# Designing a minibinder against a bacterial helix-turn-helix regulator

The binder covered a surface of this bacterial helix-turn-helix transcriptional regulator that ran from helices across strands to a proline-rich loop. Arginines and a lysine lay among greasy valines and a phenylalanine, offering partners for both acidic and hydrophobic side chains.

Target: MQRHCQHLCERFQLAMELLARPWNGLIVATLEEGPLRFGELAERVEGIGDRMLSSRLKELEAGGVLVREVEPGPPVRVRYRLTPAGEGFRAVLDSISRWGEQLEQGRRSAGGASARAPRRARAAAGARAARQP

Starting binder, 90 residues: MKYTKDDLIDLAFAVEYYVDEGPLEELREMAKNAEESEKNARALLGPVAYSMGLGEEFDEIFSIIDAGGPDAQEKLEKALEKIKEKLLSQ

In silico complex, binder last:
Amino acid sequence: MQRHCQHLCERFQLAMELLARPWNGLIVATLEEGPLRFGELAERVEGIGDRMLSSRLKELEAGGVLVREVEPGPPVRVRYRLTPAGEGFRAVLDSISRWGEQLEQGRRSAGGASARAPRRARAAAGARAARQP
Amino acid sequence: MKYTKDDLIDLAFAVEYYVDEGPLEELREMAKNAEESEKNARALLGPVAYSMGLGEEFDEIFSIIDAGGPDAQEKLEKALEKIKEKLLSQ
């Protein structure tokens, strides 16, 4: 158990680090239906600045989650596409979303009378609550 | 045909791709094809670049591509950082 856990812990930590970076989940989810140009990503991933998006795409590319596809043109076109590893990441996000819904249903069933939702604002886009300086 | 900021972004990231991944020969082929086009994509993007205050920076990019040489990659990396500073908003 412990030795197998040591190997799993390393792979688990890699995955958790990718999951924990702000914007990574939204970028990967946005690429679900196919490749997109930078400008299209910037429009669809609301609130992300161009500098942050550029940085995240480069990190995800280096990590093997997506690839940059260059179409020579003219005009030149650049699109970003998920790799098979990126598709796996998206599948994990879907599972986490399902689990989150189950946790919320459990909270309601347990009769958490004072469990008025925290004064946290908006939707389930909590990962985007802060674009850290 | 109207070119936009997004076309400049795509071009900059295409150059970055070839600088990072190599080979630079493919970048030169892309630039040559764009120049030989009837509508010459490099000339059509120039006015957009100049209207955004990036004309000299993109001229520098193309000058480095056209000249080539053993230090082209390093020169392109530096020139790209200048372009990204202005082209990518916060």

All structures and binding effects here were computed, not measured in a laboratory. Each round altered the best design so far, the baseline, and was compared with it. Changed residues are always the binder's, and the residues they touched are the target's.

Round 1. D6A/Y18E/M30A altered Asp6, which grazed the target's Arg37 and Gly39; Tyr18, which rested on Val70; and Met30, which lay against Pro72 and Val76. This form was predicted to grip the target far less tightly. It had no reliable pose, perhaps because two hydrophobic contacts were stripped away together.

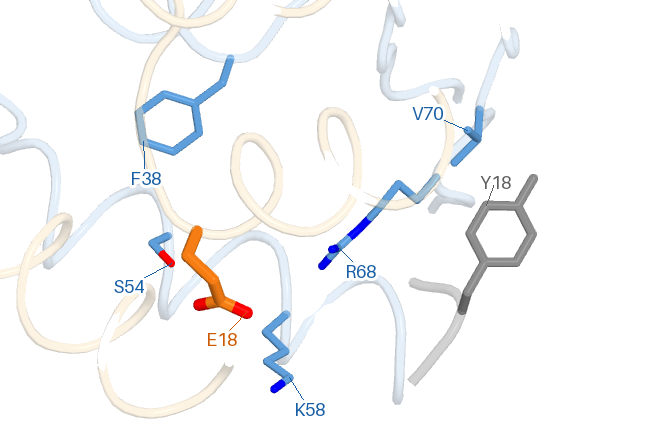
Y18E overlaid on the earlier pose near target Arg68 and Val70, with the old side chain gray, the new one orange and target residues blue. Throughout, dashed lines are the polar contacts of just the one model drawn; only those that persist from model to model count as bonds in the text.

Round 2. A14L/Y18N/Q90L replaced Ala14 and Tyr18, both against the target's Val70, and the terminal Gln90, which skimmed Gly49, Asp50 and Arg51. For this variant, computed binding strength shrank sharply, and no dependable pose emerged. Leucine may have crowded a small space, while asparagine offered the valine little greasy surface.

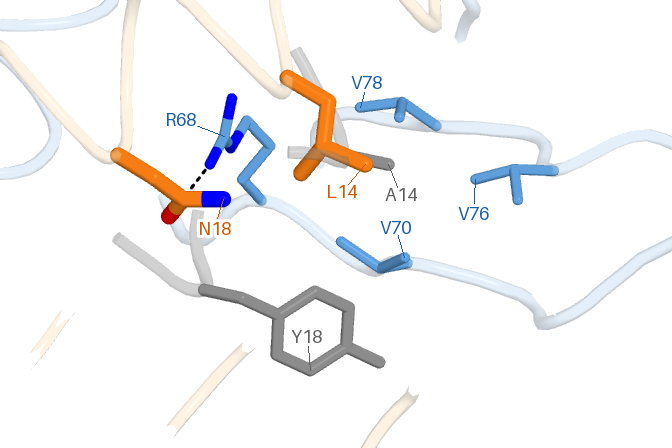
A14L and Y18N beside target Arg68, Val70, Val76 and Val78.

Round 3. D20L/M30L put leucines in place of Asp20, which formed a salt bridge with the target's Lys58, and Met30, on Pro72 and Val76. I'd call the pair a loser for predicted binding. Neither leucine kept a steady contact, and the binder's Ser89 lost its backbone hydrogen bonds to Asp50 and Arg51. Giving up the charge pair plausibly contributed.

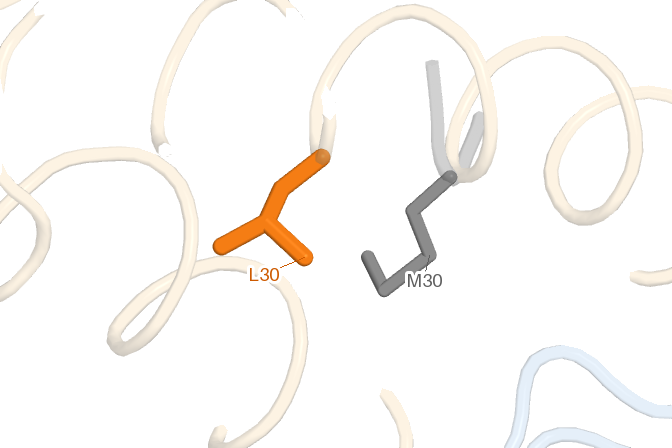
M30L, with the old binder overlaid on the new pose and no target residue near enough to draw.

Round 4. D7N/A14E/E16Q involved three residues of the first helix: Asp7, paired with the target's Arg37 and Arg77; Ala14, on Val70; and Glu16, paired with Lys58 and Arg68. On the matter of these changes, modelled binding suffered badly, with no trustworthy pose. Amides cannot form salt bridges, and the new glutamate probably faced an unwelcoming valine.

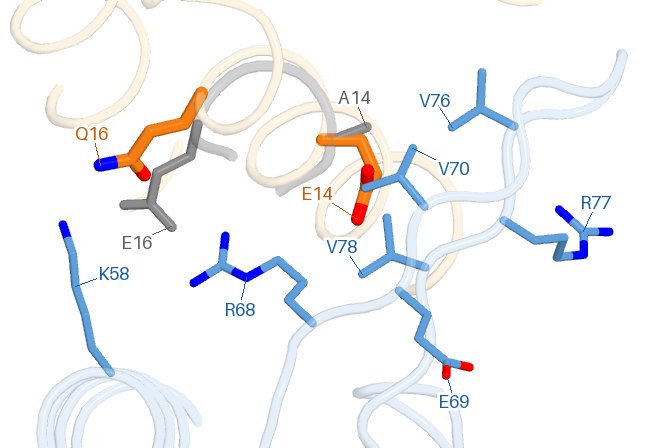
A14E and E16Q overlaid on the earlier pose, near target Lys58, Arg68 and Val70.

Round 5. E16V/Q90I swapped out Glu16, the partner of the target's Lys58 and Arg68, and Gln90, lightly touching Gly49 through Arg51. This form was expected to hold the target much more weakly. Its placement was uncertain. Losing the acid seemed the likelier cause, though neither change was tried alone.

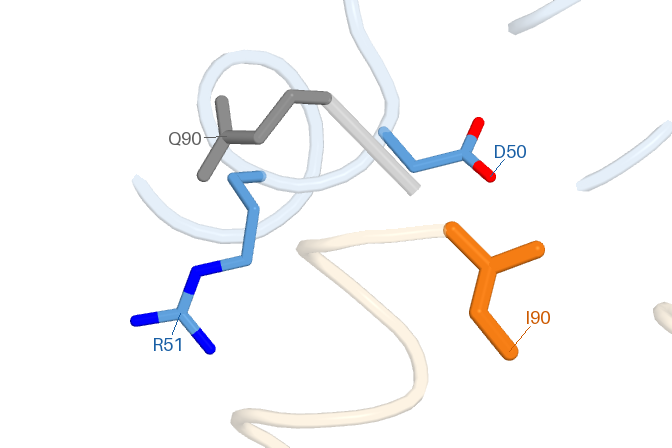
Q90I overlaid on the earlier pose beside target Asp50 and Arg51.

Round 6. D10N/Y17F altered Asp10, which bridged to the target's Arg37, pressed on Arg77 and Val78, and hydrogen-bonded to Val78's backbone. Tyr17 lay across Arg68 and Val70. The variant's predicted binding strength fell steeply, and it found no convincing pose. Both swaps preserved shape, which suggested that the missing charge or hydroxyl mattered.

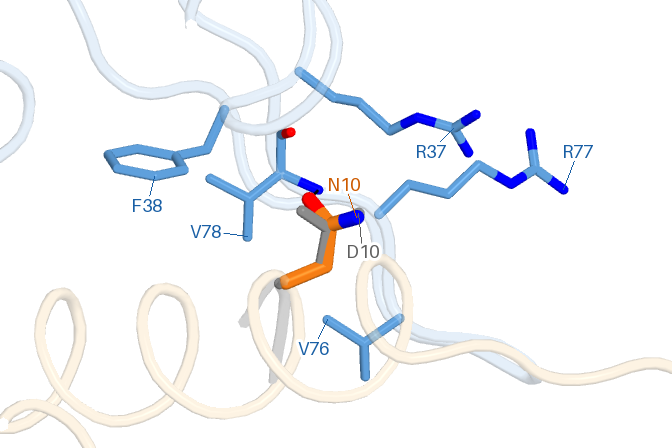
D10N among target Arg37, Phe38, Arg77 and Val78.

Round 7. A34L/I83V changed Ala34 in the second helix and Ile83 in the fifth, neither in steady contact with the target. I'd call this a big winner for predicted binding, and it became the baseline. Leu34 reached the target's Pro74 and Val76, while Val83 stayed out of contact. The binder's Tyr3 left Pro75, Ala14 eased off Val70, and Asp10 lost its hydrogen bond to Val78's backbone. New hydrophobic packing on the loop probably outweighed those losses, although Val83 could have helped indirectly.

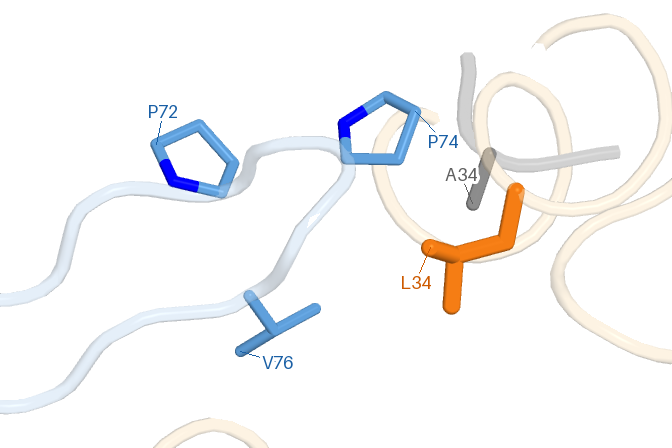
A34L beside target Pro72, Pro74 and Val76.

Round 8. Y17R/S37A/A41E replaced Tyr17, on the target's Arg68 and Val70; Ser37, against Pro74; and Ala41, which only brushed that proline. Here, computed binding suffered heavily, and no pose was credible. An arginine facing Arg68 may have been repelled where a ring had fitted.

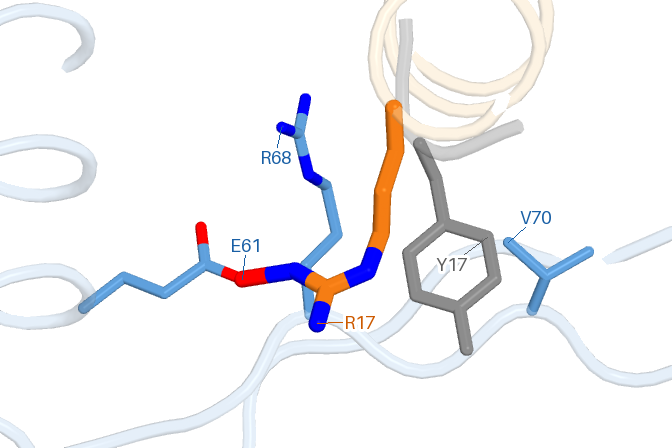
Y17R near target Glu61, Arg68 and Val70.

Round 9. D7E/A14R/L34W enlarged Asp7, paired with the target's Arg37 and Arg77; Ala14, now just grazing Val70, Val76 and Val78; and Leu34, on Pro74 and Val76. This form was predicted to grip far more loosely. With no reliable pose to inspect, I could only suspect crowding, especially from an arginine among valines.

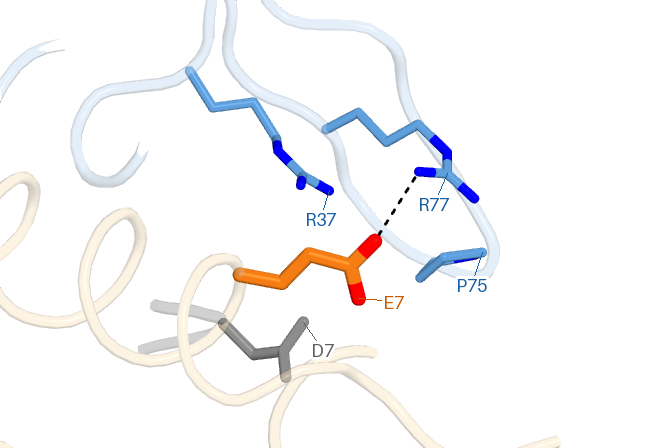
D7E near target Arg37, Pro75 and Arg77.

Round 10. E38L/E85N removed two acids. The binder's Glu38 leaned on the target's Pro74, and Glu85 held Arg51 through a salt bridge and a backbone hydrogen bond. For this variant, expected binding strength dropped a long way, leaving the pose unresolved. Asparagine, shorter and neutral, probably could not hold the arginine as glutamate had.

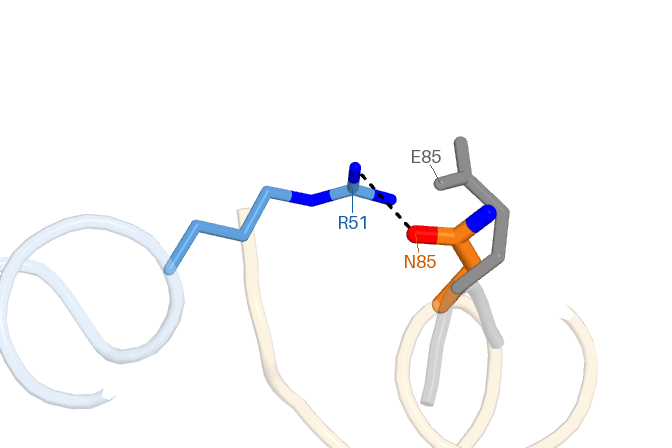
E85N beside target Arg51.

Round 11. P23K/N33A/S89N changed Pro23, in a loop without steady target contact; Asn33, just touching the target's Pro74; and Ser89, just touching Arg51. I'd call the trio a winner for modelled binding, and it became the baseline. Ala33 still grazed Pro74, while Lys23 and Asn89 made no lasting contact. The binder's Glu21 no longer sat close to the target's Glu61, possibly easing repulsion, but the changed residues' own contacts did not explain the gain.

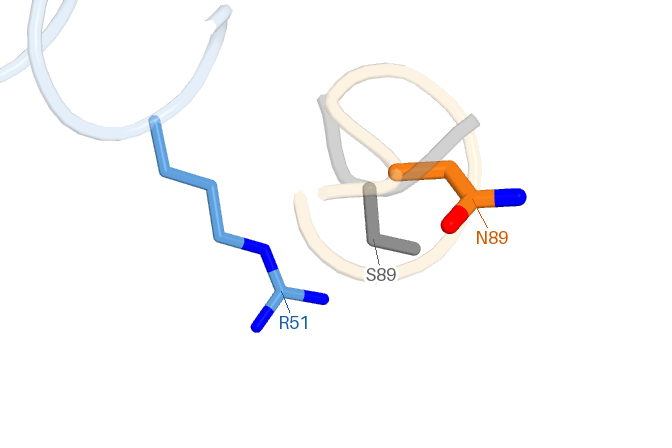
S89N near target Arg51.

Round 12. D6Y/I9L/L88K altered Asp6, at the edge of the target's Arg37 and Gly39; Ile9, on Phe38; and Leu88, on Phe38 and Asp50. With these changes, predicted binding suffered. Tyr6 settled on Phe38, Gly39 and Ala42, Leu9 kept Phe38, and Lys88 shifted to Arg51. The binder's Phe13 gained Ser54, but Asp10 lost its bridge to Arg77. The added packing apparently could not offset that loss and a lysine beside an arginine. The baseline stood.

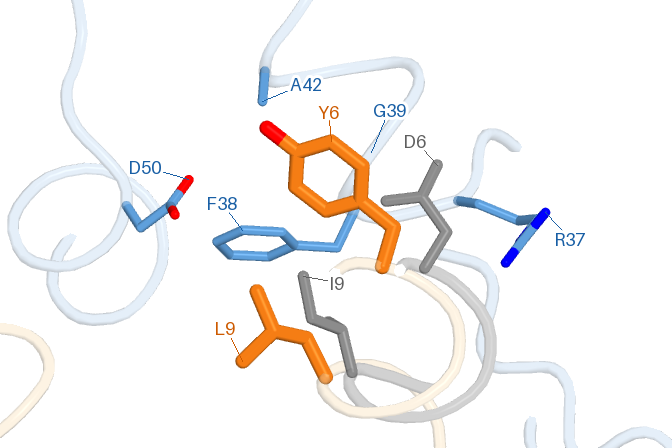
D6Y and I9L near target Arg37, Phe38, Gly39 and Ala42.

Round 13. D7L/Y17F revisited Asp7, bridging the target's Arg37 and Arg77, and Tyr17, covering Arg68 and Val70. This form had a much weaker computed grip. Phe17 kept both packing partners, but Leu7 had no steady contact. The binder's Asp10 also lost Arg77, while Lys2 picked up Glu43. The broken salt bridges looked most responsible, although a role for the missing hydroxyl remained possible.

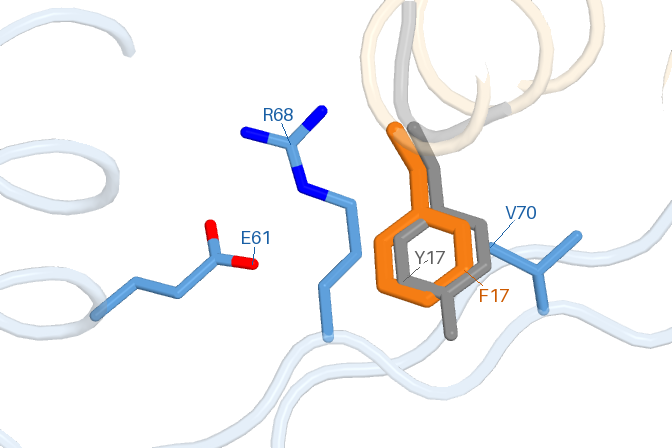
Y17F near target Glu61, Arg68 and Val70.

Round 14. D7E/D10Q/S37L replaced Asp7 and Asp10, both now paired with the target's Arg37 and Arg77, and Ser37, on Pro74. Asp10 also rested on Val78. The variant's predicted binding strength shrank greatly. Glu7 made no steady contact despite its charge, while Gln10 lay against Arg37 and Val78 and hydrogen-bonded to the latter's backbone. Leu37 touched Pro74, but the binder's Leu34 lost it. A new bridge from Asp6 to Arg37 seemingly fell short of replacing the old network, where length may have mattered alongside charge.

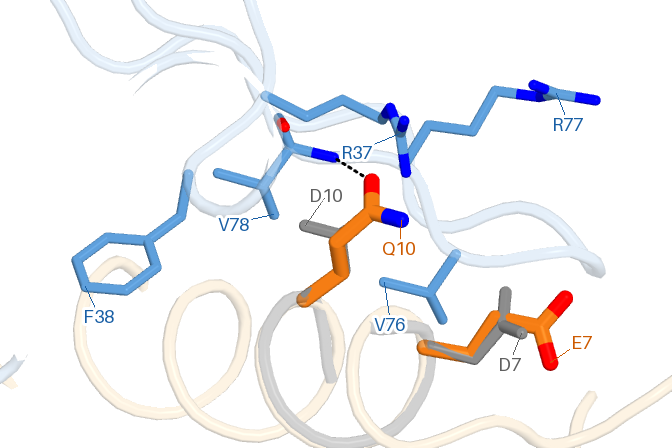
D10Q and D7E near target Arg37, Arg77 and Val78.

Round 15. F13L/M30L/K84Q changed Phe13, which sat on the target's Phe38 and Val78 with a backbone hydrogen bond to Arg68; Met30, on Pro72 and Val76; and Lys84, skimming Ser54. I'd call this a heavy loser for expected binding. Leu13 kept those contacts and added Tyr80, Leu30 this time retained both partners, and Gln84 brushed Lys58. However, the binder's Glu16 stopped packing against Lys58 and Asp20 lost its bridge to it, which may explain part of the drop.

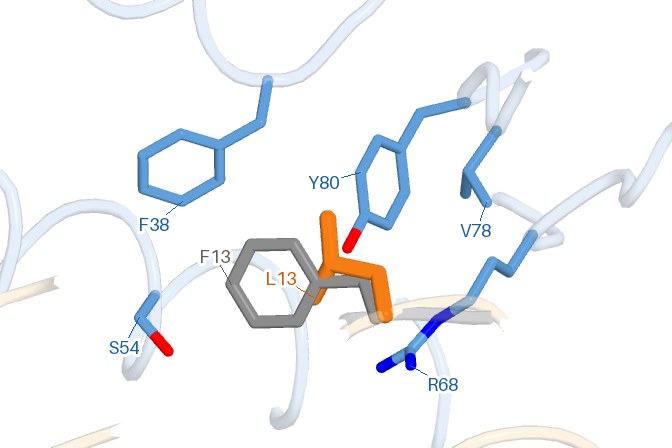
F13L among target Phe38, Arg68, Val78 and Tyr80.

Round 16. D7K/F13Y/L88E replaced Asp7, paired with the target's Arg37 and Arg77; Phe13, on Phe38 and Val78; and Leu88, on Phe38 and Asp50. As for this combination, modelled binding suffered severely. Lys7 merely grazed Pro75, and the binder's Asp10 lost Arg77. Tyr13 kept Phe38 and the backbone bond to Arg68 but lost Val78, while Glu88 left Phe38 and lay against Asp50 and Arg51. Charge reversal and thinner hydrophobic packing probably both hurt.

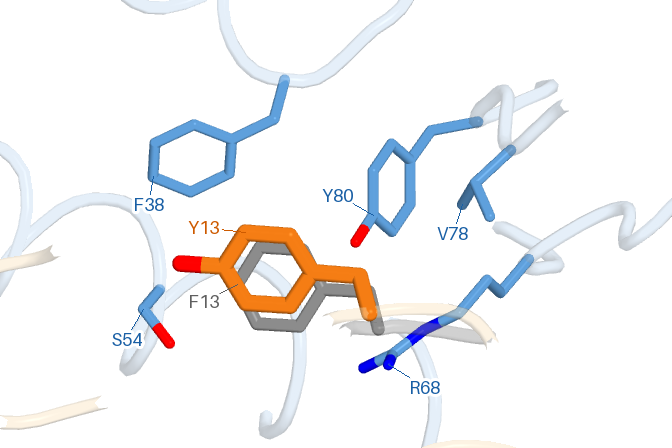
F13Y among target Phe38, Arg68, Val78 and Tyr80.

The best design came from round 11 and carried P23K/N33A/A34L/I83V/S89N. It was predicted to bind far better than the start, with a confidently modelled interface.

Final binder: MKYTKDDLIDLAFAVEYYVDEGKLEELREMAKALEESEKNARALLGPVAYSMGLGEEFDEIFSIIDAGGPDAQEKLEKALEKVKEKLLNQ

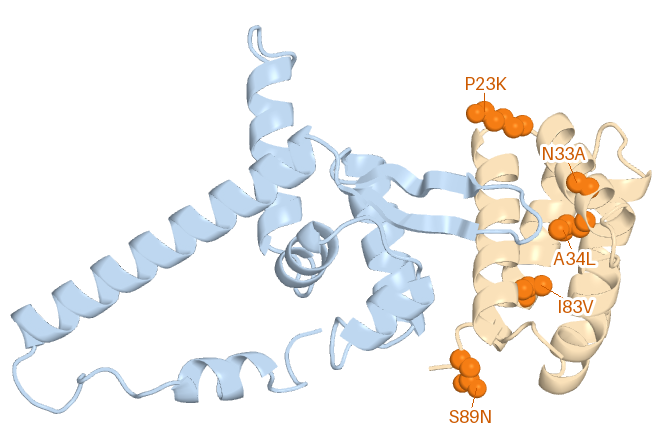
The final complex, with the target pale blue, the binder pale orange and side chains that differ from the start as orange spheres.

Because changes always came in groups, the lessons for single positions are inferences. The predictions favored acids facing the target's basic residues: the binder's Asp7 and Asp10 at Arg37 and Arg77, Glu16 at Lys58 and Arg68, Asp20 at Lys58, and Glu85 at Arg51. The binder's Lys5 added a bridge to Asp50.

They also favored hydrophobic cover. The binder's Ile9, Phe13 and Leu88 gathered on the target's Phe38, with Phe13 also reaching Val78. Tyr17 and Tyr18 covered Val70, and Met30 and Leu34 lay along the proline-rich loop, where the small Ser37 also touched Pro74.

The predictions argued against neutralizing those acids, lengthening Asp7, replacing the interface aromatics, or putting bulk or charge at the binder's position 14. Both gains came from changing residues with little or no target contact while keeping the established side chains.